Engineer: The target is a bacterial DUF4258 domain-containing protein: MNMLGEIRRKILRRKYEFSKHAVDQSIVRDISIAEVEEAISGGGEIIEDYPDDKYGPSCLILGFTNAGRPLHLQCSYPSRTLIKIITLYEPDMDIWADFRIRKQDQRGK

The starting nanobody is: QVQLVETGGGLVQPGGSLRLSCAASGFTSFSGTYGWARQVPGKGLEWVSYIDDLGDTDYQSSVKGRFTISRDNAKSTVYLQMNSLKPEDTAVYYCARGEGPPSLSNILPPFSYWGQGTQVTVSS

The predicted pose of the binder on its target:
Amino acid sequence: MNMLGEIRRKILRRKYEFSKHAVDQSIVRDISIAEVEEAISGGGEIIEDYPDDKYGPSCLILGFTNAGRPLHLQCSYPSRTLIKIITLYEPDMDIWADFRIRKQDQRGK
Amino acid sequence: QVQLVETGGGLVQPGGSLRLSCAASGFTSFSGTYGWARQVPGKGLEWVSYIDDLGDTDYQSSVKGRFTISRDNAKSTVYLQMNSLKPEDTAVYYCARGEGPPSLSNILPPFSYWGQGTQVTVSS
């Protein structure tokens, strides 16, 4: 089972927790626990990988709720007993192409 | 059209202070992560600080305790208060905007938009 499959399995079996940041984000952005689980159960896609994140290794998963709402979930690697959802948000189309490719507008100079 | 505009740079003596401002316009919203990076001529970009839309911040070790990042959502503006300035702080300072995990790597938060930069010179 690949890393995404392990993360999905743990989330759907309720073997996960939210960081304080993720709780605050879910409230501000009106993202329910049901929507988080819908986004993962519909397949999901790892779109960025953060093996050296300061909160331990993690990745960014794109998924869609049953209503079609795009979500980004930052999840710890599945080596943790409980998957940690570190942050979550609906991707801003100013920042992301096709919900999955980080835009690069310009560099200094 | 989207735009980040830095102001507040200039010439200051060692030990002095400057406040940089970054005005954001043309975006759908002011949400997301904003930050500052700097570049000494002939060297690469170095991250300085960032702040997310909940107000969580982080700082490069060389500026921690001397620099303070803040944001005013009503004015769509990000600030960098720079105190106890040293000659090694001399650089072009760029404002930047991104979205995603605010505490990603130990190197540089992934920013999508950049301003034109403002020169800060710390010299006698």

Where does it sit?

Analyst: It covers a site of helix, strand and loop residues, many of them charged. The structures and binding effects here are inferred by computation, not observed. Numbering is sequential along each chain, and residues are the nanobody's unless marked as the target's. The incumbent is the best design so far.

Engineer: Can asparagine in place of Gly32 out-bind the starting design?

Analyst: No, it is predicted to fall short. This CDR1 glycine has no steady target contact, and the variant cannot be placed reliably, so contacts don't explain the loss.

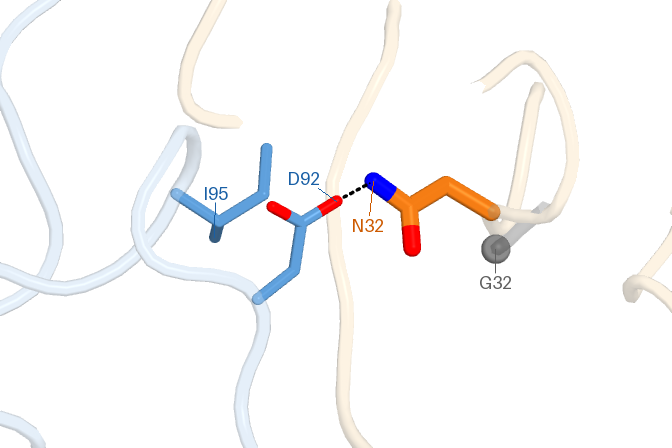
Asparagine in place of Gly32 near target Asp92 and Ile95, with the old residue gray, the new orange and the target blue. In every panel, a dashed line is a polar contact in that particular model; the text goes by what most predictions agree on, which may be fewer bonds.

Engineer: Any binding benefit from alanine in place of Pro109?

Analyst: Yes, a predicted benefit, making this the incumbent. The proline has no steady contact, and alanine only grazes target Arg102. Leu104 gains packing against target Tyr55, though Asp58 loses its salt bridge to target Lys54. Removing a rigid proline may let CDR3 settle better.

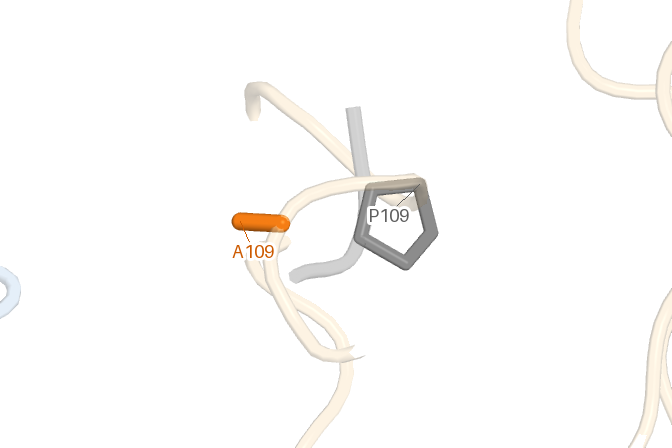
Alanine in place of Pro109, with no target residue close enough to draw.

Engineer: Does aspartate in place of Leu104 improve binding, or is it a liability?

Analyst: It's a predicted liability. Leucine lies against target Asp53, Lys54 and Tyr55, whereas aspartate meets only target Asp52. A negative charge probably suits this acidic loop poorly.

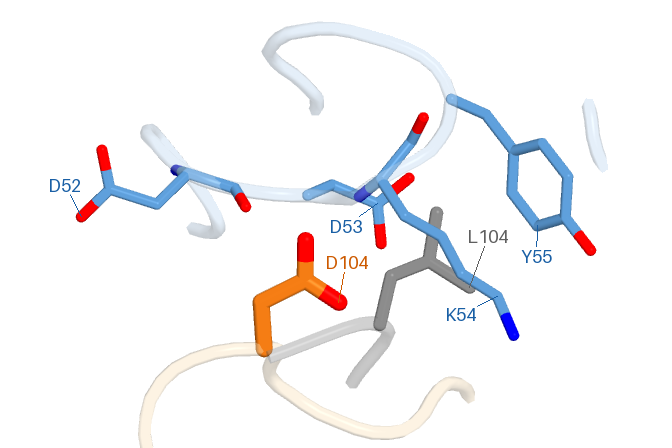
Aspartate in place of Leu104, beside target Asp52 through Tyr55.

Engineer: Is a design with threonine in place of Asp56 and glutamate in place of Ser112 worse than the incumbent?

Analyst: Yes, its predicted binding is far worse, with no dependable pose. Asp56 hydrogen-bonds to target His21, and Ser112 to the backbone of target Lys103 and Asp105. Disturbing either could be responsible.

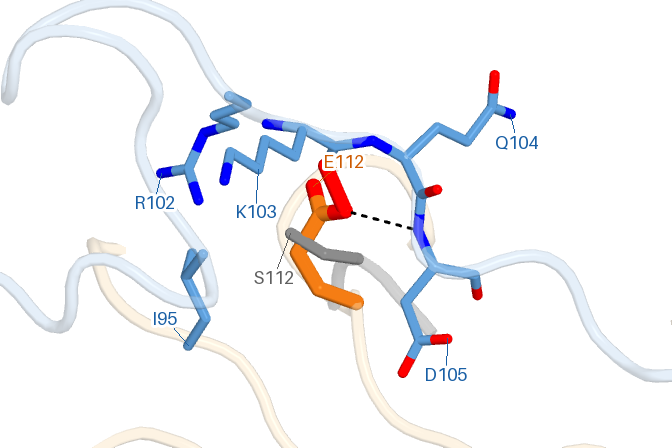
Glutamate in place of Ser112, near target Ile95 and Arg102 through Asp105.

Engineer: For tighter binding, is it worth synthesizing leucine in place of Asp56, valine in place of Gly98 and glycine in place of Phe111?

Analyst: No, it is expected to bind far worse, and its placement is uncertain. Leucine cannot keep Asp56's hydrogen bond. Gly98 and Phe111 only brush the target but may shape CDR3.

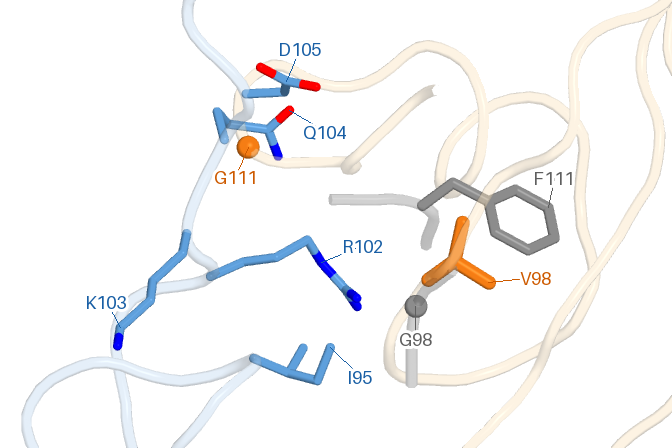
Glycine in place of Phe111 and valine in place of Gly98, laid onto the earlier pose near target Ile95 and Gln104.

Engineer: Can leucine in place of Pro101, with lysine in place of Tyr113, out-bind the incumbent?

Analyst: No, it falls short in the predictions. Leucine trades proline's packing on target Tyr50 and Gln74 for target His21 and Tyr55. Lysine reaches target Asp105 but gives up tyrosine's hold on target Asp94 and Ile95.

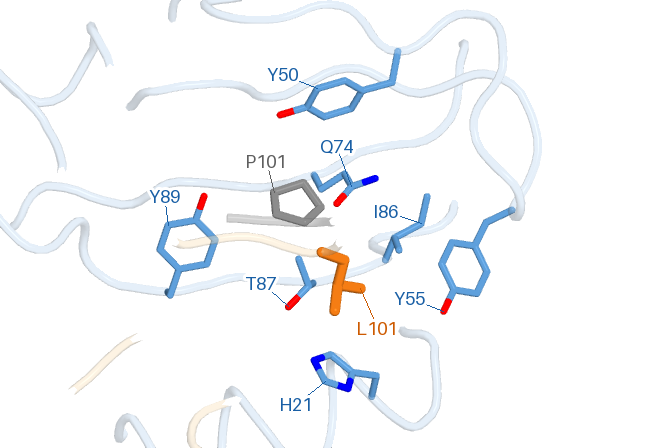
Leucine in place of Pro101, among target His21, Tyr50, Tyr55 and Gln74.

Engineer: Any benefit from asparagine in place of Ser31 and glutamate in place of Asp53?

Analyst: Yes, a predicted benefit, and both carry forward. In CDR2, glutamate keeps the salt bridge to target Arg29 and adds packing on target Gln25, perhaps through its longer reach. Position 31 exchanges a hydrogen bond to target Asp92 for light contact with target Arg29. Neither substitution can be credited alone.

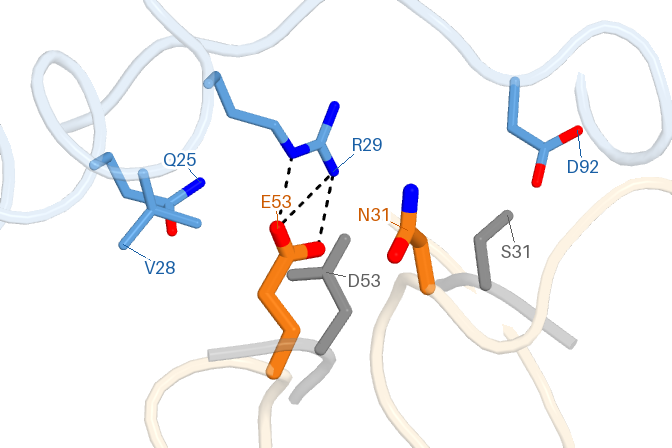
Glutamate in place of Asp53 and asparagine in place of Ser31, near target Gln25, Arg29 and Asp92.

Engineer: Do glycine in place of Phe27, histidine in place of Arg97 and asparagine in place of Phe111 help or harm binding?

Analyst: They're a large predicted liability, leaving no reliable pose. Phe27 rests against target Asp94, Arg97 forms a salt bridge with target Asp92, and Phe111 grazes target Gln104. Losing two rings and a positive charge plausibly undermines both shape and attraction.

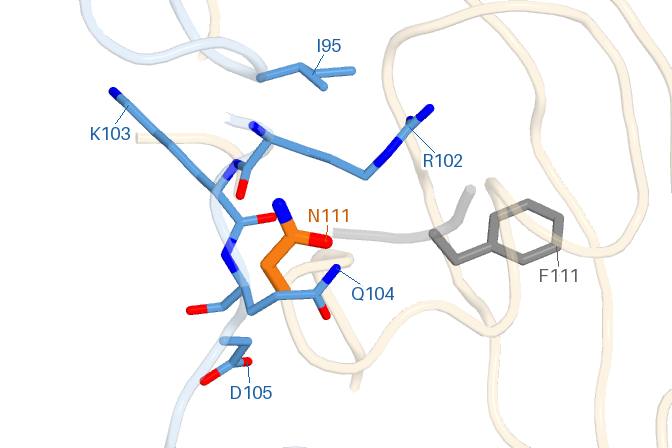
Asparagine in place of Phe111, laid onto the earlier pose near target Arg102 through Asp105.

Engineer: Is binding worse with glutamine in place of Glu99, threonine in place of Pro102 and isoleucine in place of Pro110?

Analyst: No, it is predicted to be better, and this becomes the incumbent. Glutamine loses a salt bridge to target Arg29, but removes a like charge beside target Asp92 and adds a hydrogen bond to target Glu90's backbone. Position 102 still touches lightly, and 110 keeps its backbone bond to target Arg102. Charge relief may explain the gain, but so may replacing the prolines.

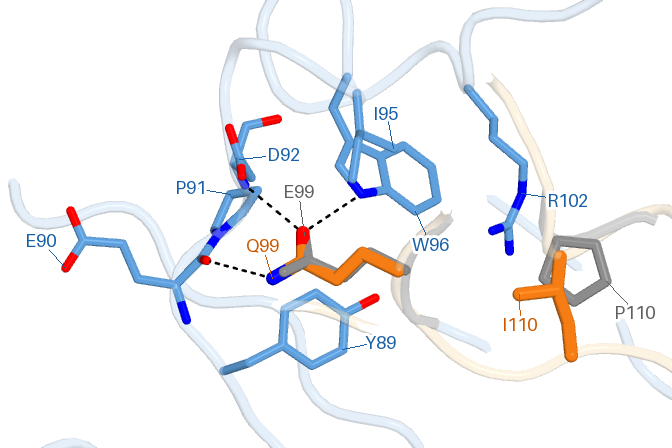
Glutamine in place of Glu99 and isoleucine in place of Pro110, near target Glu90, Asp92 and Arg102.

Engineer: Is leucine in place of Ser105, with arginine in place of Ser112, worth synthesizing?

Analyst: Probably not; predicted binding looks unchanged, so the incumbent stays. Leucine swaps hydrogen bonds to target Asp52 for packing on target Lys54. Arginine keeps serine's bonds to the target backbone and adds packing, but sits near positive target Arg102. These effects may cancel.

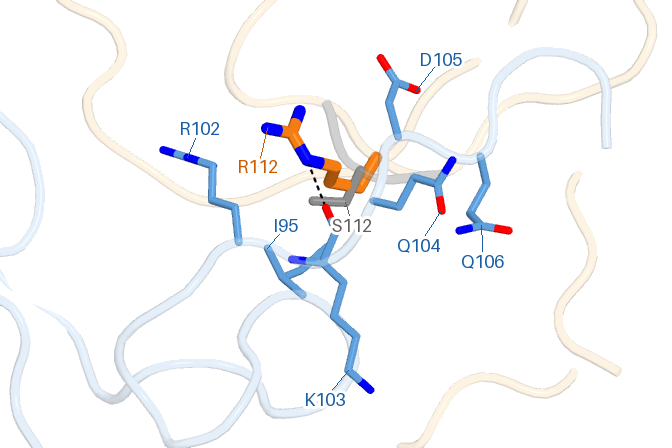
Arginine in place of Ser112, near target Ile95, Arg102 and Lys103.

Engineer: Can glutamine in place of Leu54, with isoleucine in place of Gln99, out-bind the incumbent?

Analyst: No, it is predicted to fall far short, without a trustworthy pose. Leu54 covers target His21, Asp24, Gln25 and Val28, a helical surface that may prefer a nonpolar partner. Isoleucine cannot supply Gln99's side-chain hydrogen bonds.

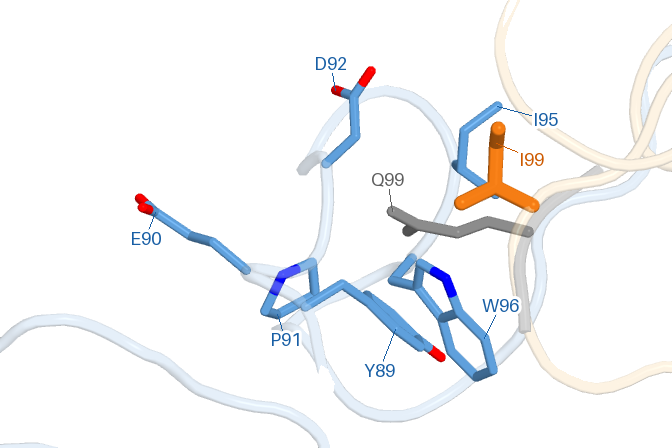
Isoleucine in place of Gln99, near target Tyr89, Asp92 and Trp96.

Engineer: Any benefit from arginine in place of Phe27, tyrosine in place of Glu53 and histidine in place of Tyr113?

Analyst: None. They're a predicted liability. Arginine pairs with target Asp92 and histidine keeps most of Tyr113's contacts, but position 53 loses its salt bridge to target Arg29. The nanobody shifts, and Thr28's hydrogen bonds to target Asp94 disappear.

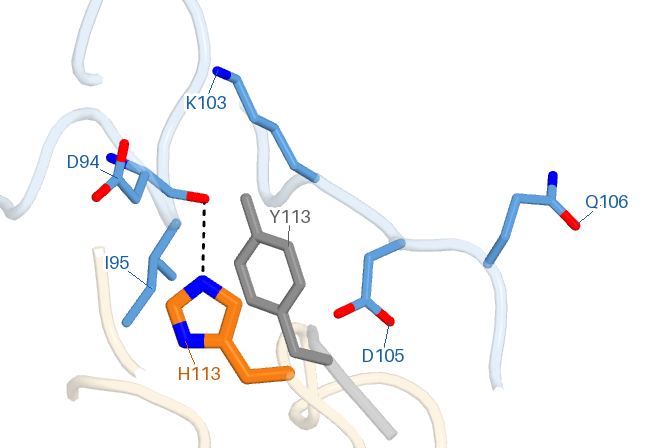
Histidine in place of Tyr113, near target Asp94, Ile95 and Gln106.

Engineer: Does asparagine in place of Thr102 improve binding, or is it a liability?

Analyst: Neither; it's computed to be neutral, so threonine stays. Threonine skims target Tyr50 and Asp53, and asparagine skims target His21, suggesting neither contributes much.

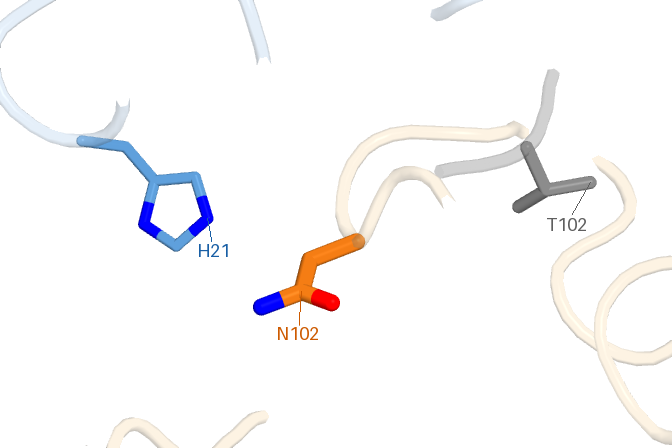
Asparagine in place of Thr102 near target His21, with the old binder laid onto the new pose.

Engineer: Is binding worse with tryptophan in place of Phe27, threonine in place of Asp56 and glutamate in place of Asp58?

Analyst: No, it is predicted to be equivalent, and the incumbent stays. Tryptophan packs more fully on target Asp94, perhaps offsetting CDR2's lost bonds to target His21 and Lys54. Threonine's tolerance here hints that Glu112 drove their earlier joint loss, though the backgrounds differ.

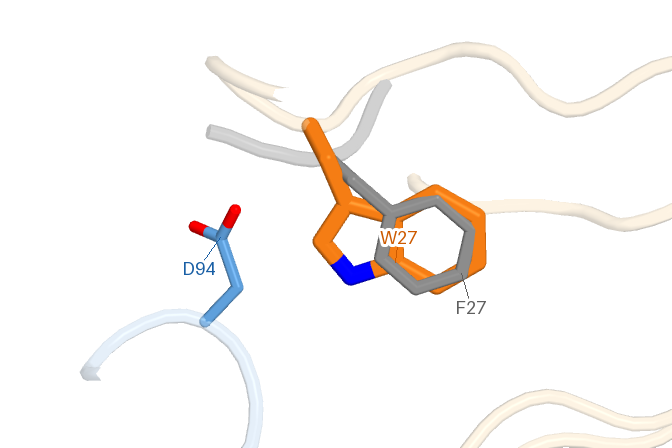
Tryptophan in place of Phe27 near target Asp94, with the old binder laid onto the new pose.

Engineer: Is histidine in place of Leu54, with valine in place of Gly98, worth synthesizing?

Analyst: No, it is expected to bind worse. Of leucine's helical patch, histidine retains only target Val28. Valine, like glycine, just brushes target Ile95, but the pose moves and Gln99 loses its packing there.

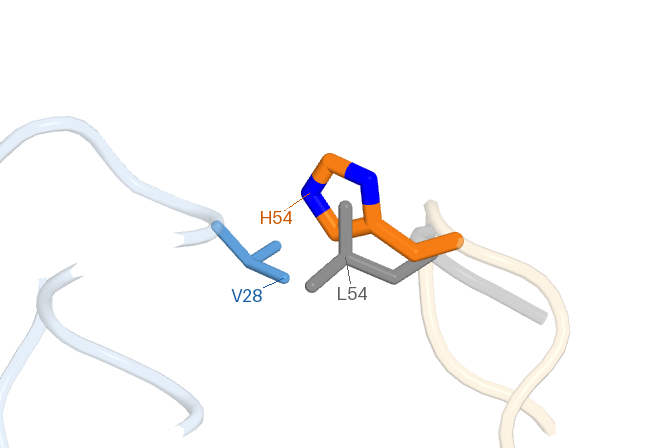
Histidine in place of Leu54 near target Val28, with the old binder laid onto the new pose.

Engineer: Can tyrosine in place of Ser112, with aspartate in place of Tyr113, out-bind the incumbent?

Analyst: No, its modelled binding falls short. The pose shifts, and Tyr112 lies along target Lys103 through Asp105 without serine's hydrogen bonds. Asp113 has no steady contact, possibly repelled by target Asp94.

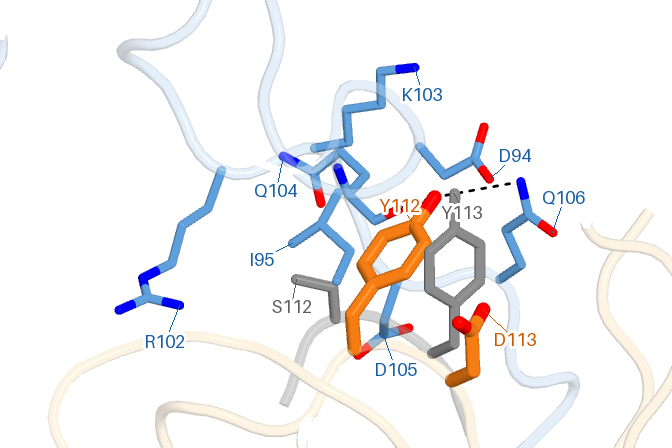
Tyrosine in place of Ser112 and aspartate in place of Tyr113, near target Asp94, Ile95 and Lys103.

Engineer: Any benefit from lysine in place of Thr102 and tyrosine in place of Ser112?

Analyst: None. They're a large predicted liability. Tyrosine again packs without bonding to the target backbone, while lysine only grazes target Tyr50. That casts suspicion on Tyr112 without isolating it.

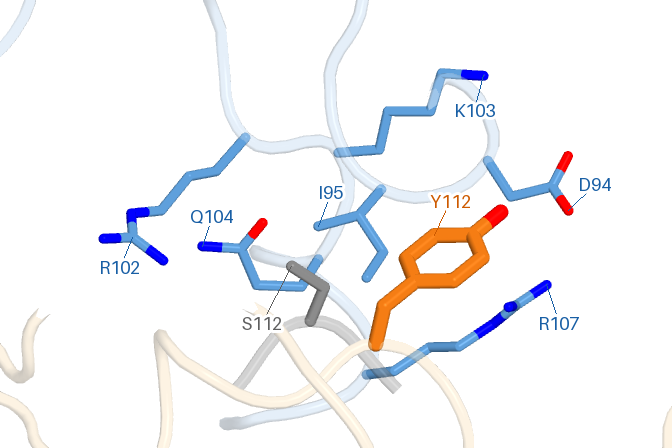
Tyrosine in place of Ser112, near target Asp94, Lys103 and Gln104.

Engineer: Does glutamate in place of Ile110 improve binding, or is it a liability?

Analyst: It's a predicted liability. The backbone bond to target Arg102 persists, but no salt bridge forms, and CDR2 loses contacts with target His21 and Lys54. The cost may be indirect.

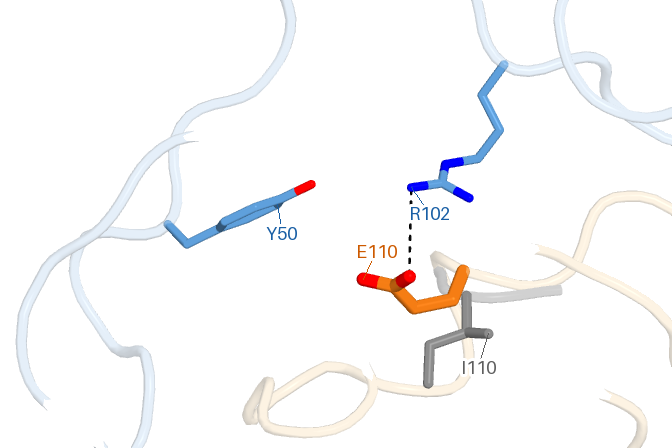
Glutamate in place of Ile110, near target Tyr50 and Arg102.

Engineer: Is tryptophan in place of Leu104 worse than the incumbent?

Analyst: No, predicted binding is equivalent, so leucine stays. Both pack on target Asp53 and Lys54 and bond through their backbone to target Asp52. Extra bulk apparently adds nothing.

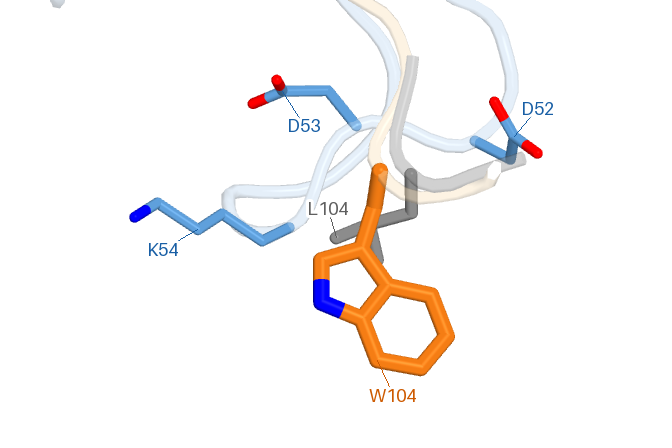
Tryptophan in place of Leu104, beside target Asp52, Asp53 and Lys54.

Engineer: Which design is best overall?

Analyst: The incumbent, carrying Asn31, Glu53, Gln99, Thr102, Ala109 and Ile110. It is predicted to bind far better than the start, with a confidently modelled interface: QVQLVETGGGLVQPGGSLRLSCAASGFTSFNGTYGWARQVPGKGLEWVSYIDELGDTDYQSSVKGRFTISRDNAKSTVYLQMNSLKPEDTAVYYCARGQGPTSLSNILAIFSYWGQGTQVTVSS

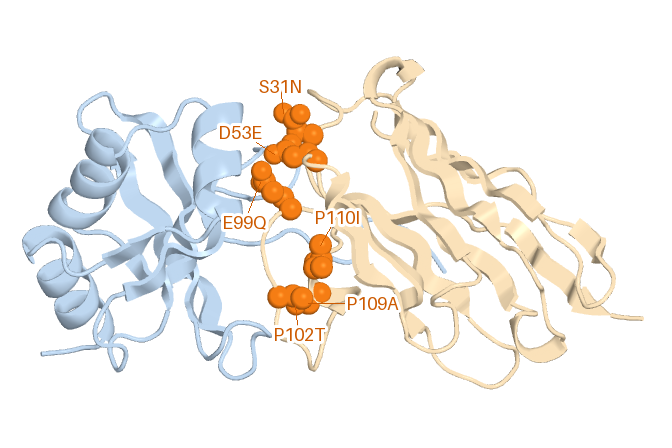
The final complex, with the target pale blue, the binder pale orange and the changed side chains as orange spheres.

Engineer: What does this target want from a binder?

Analyst: Along the target's helix, the predictions favor leucine at 54 and an acid at 53 facing target Arg29. Around target Asp92 and Asp94, they favor positive Arg97, neutral hydrogen bonders Thr28 and Gln99, and aromatic Tyr113. They also favor compact Pro101, a hydrophobic residue at 104, alanine over proline at 109, and a residue at 112 that preserves bonds to the target backbone, as serine and arginine do.

They disfavor acids at 104 and 110 and asparagine at 32. Less certainly, because these substitutions come in groups, they disfavor polar residues at 54, isoleucine at 99, tyrosine at 112, and acids at 112 or 113.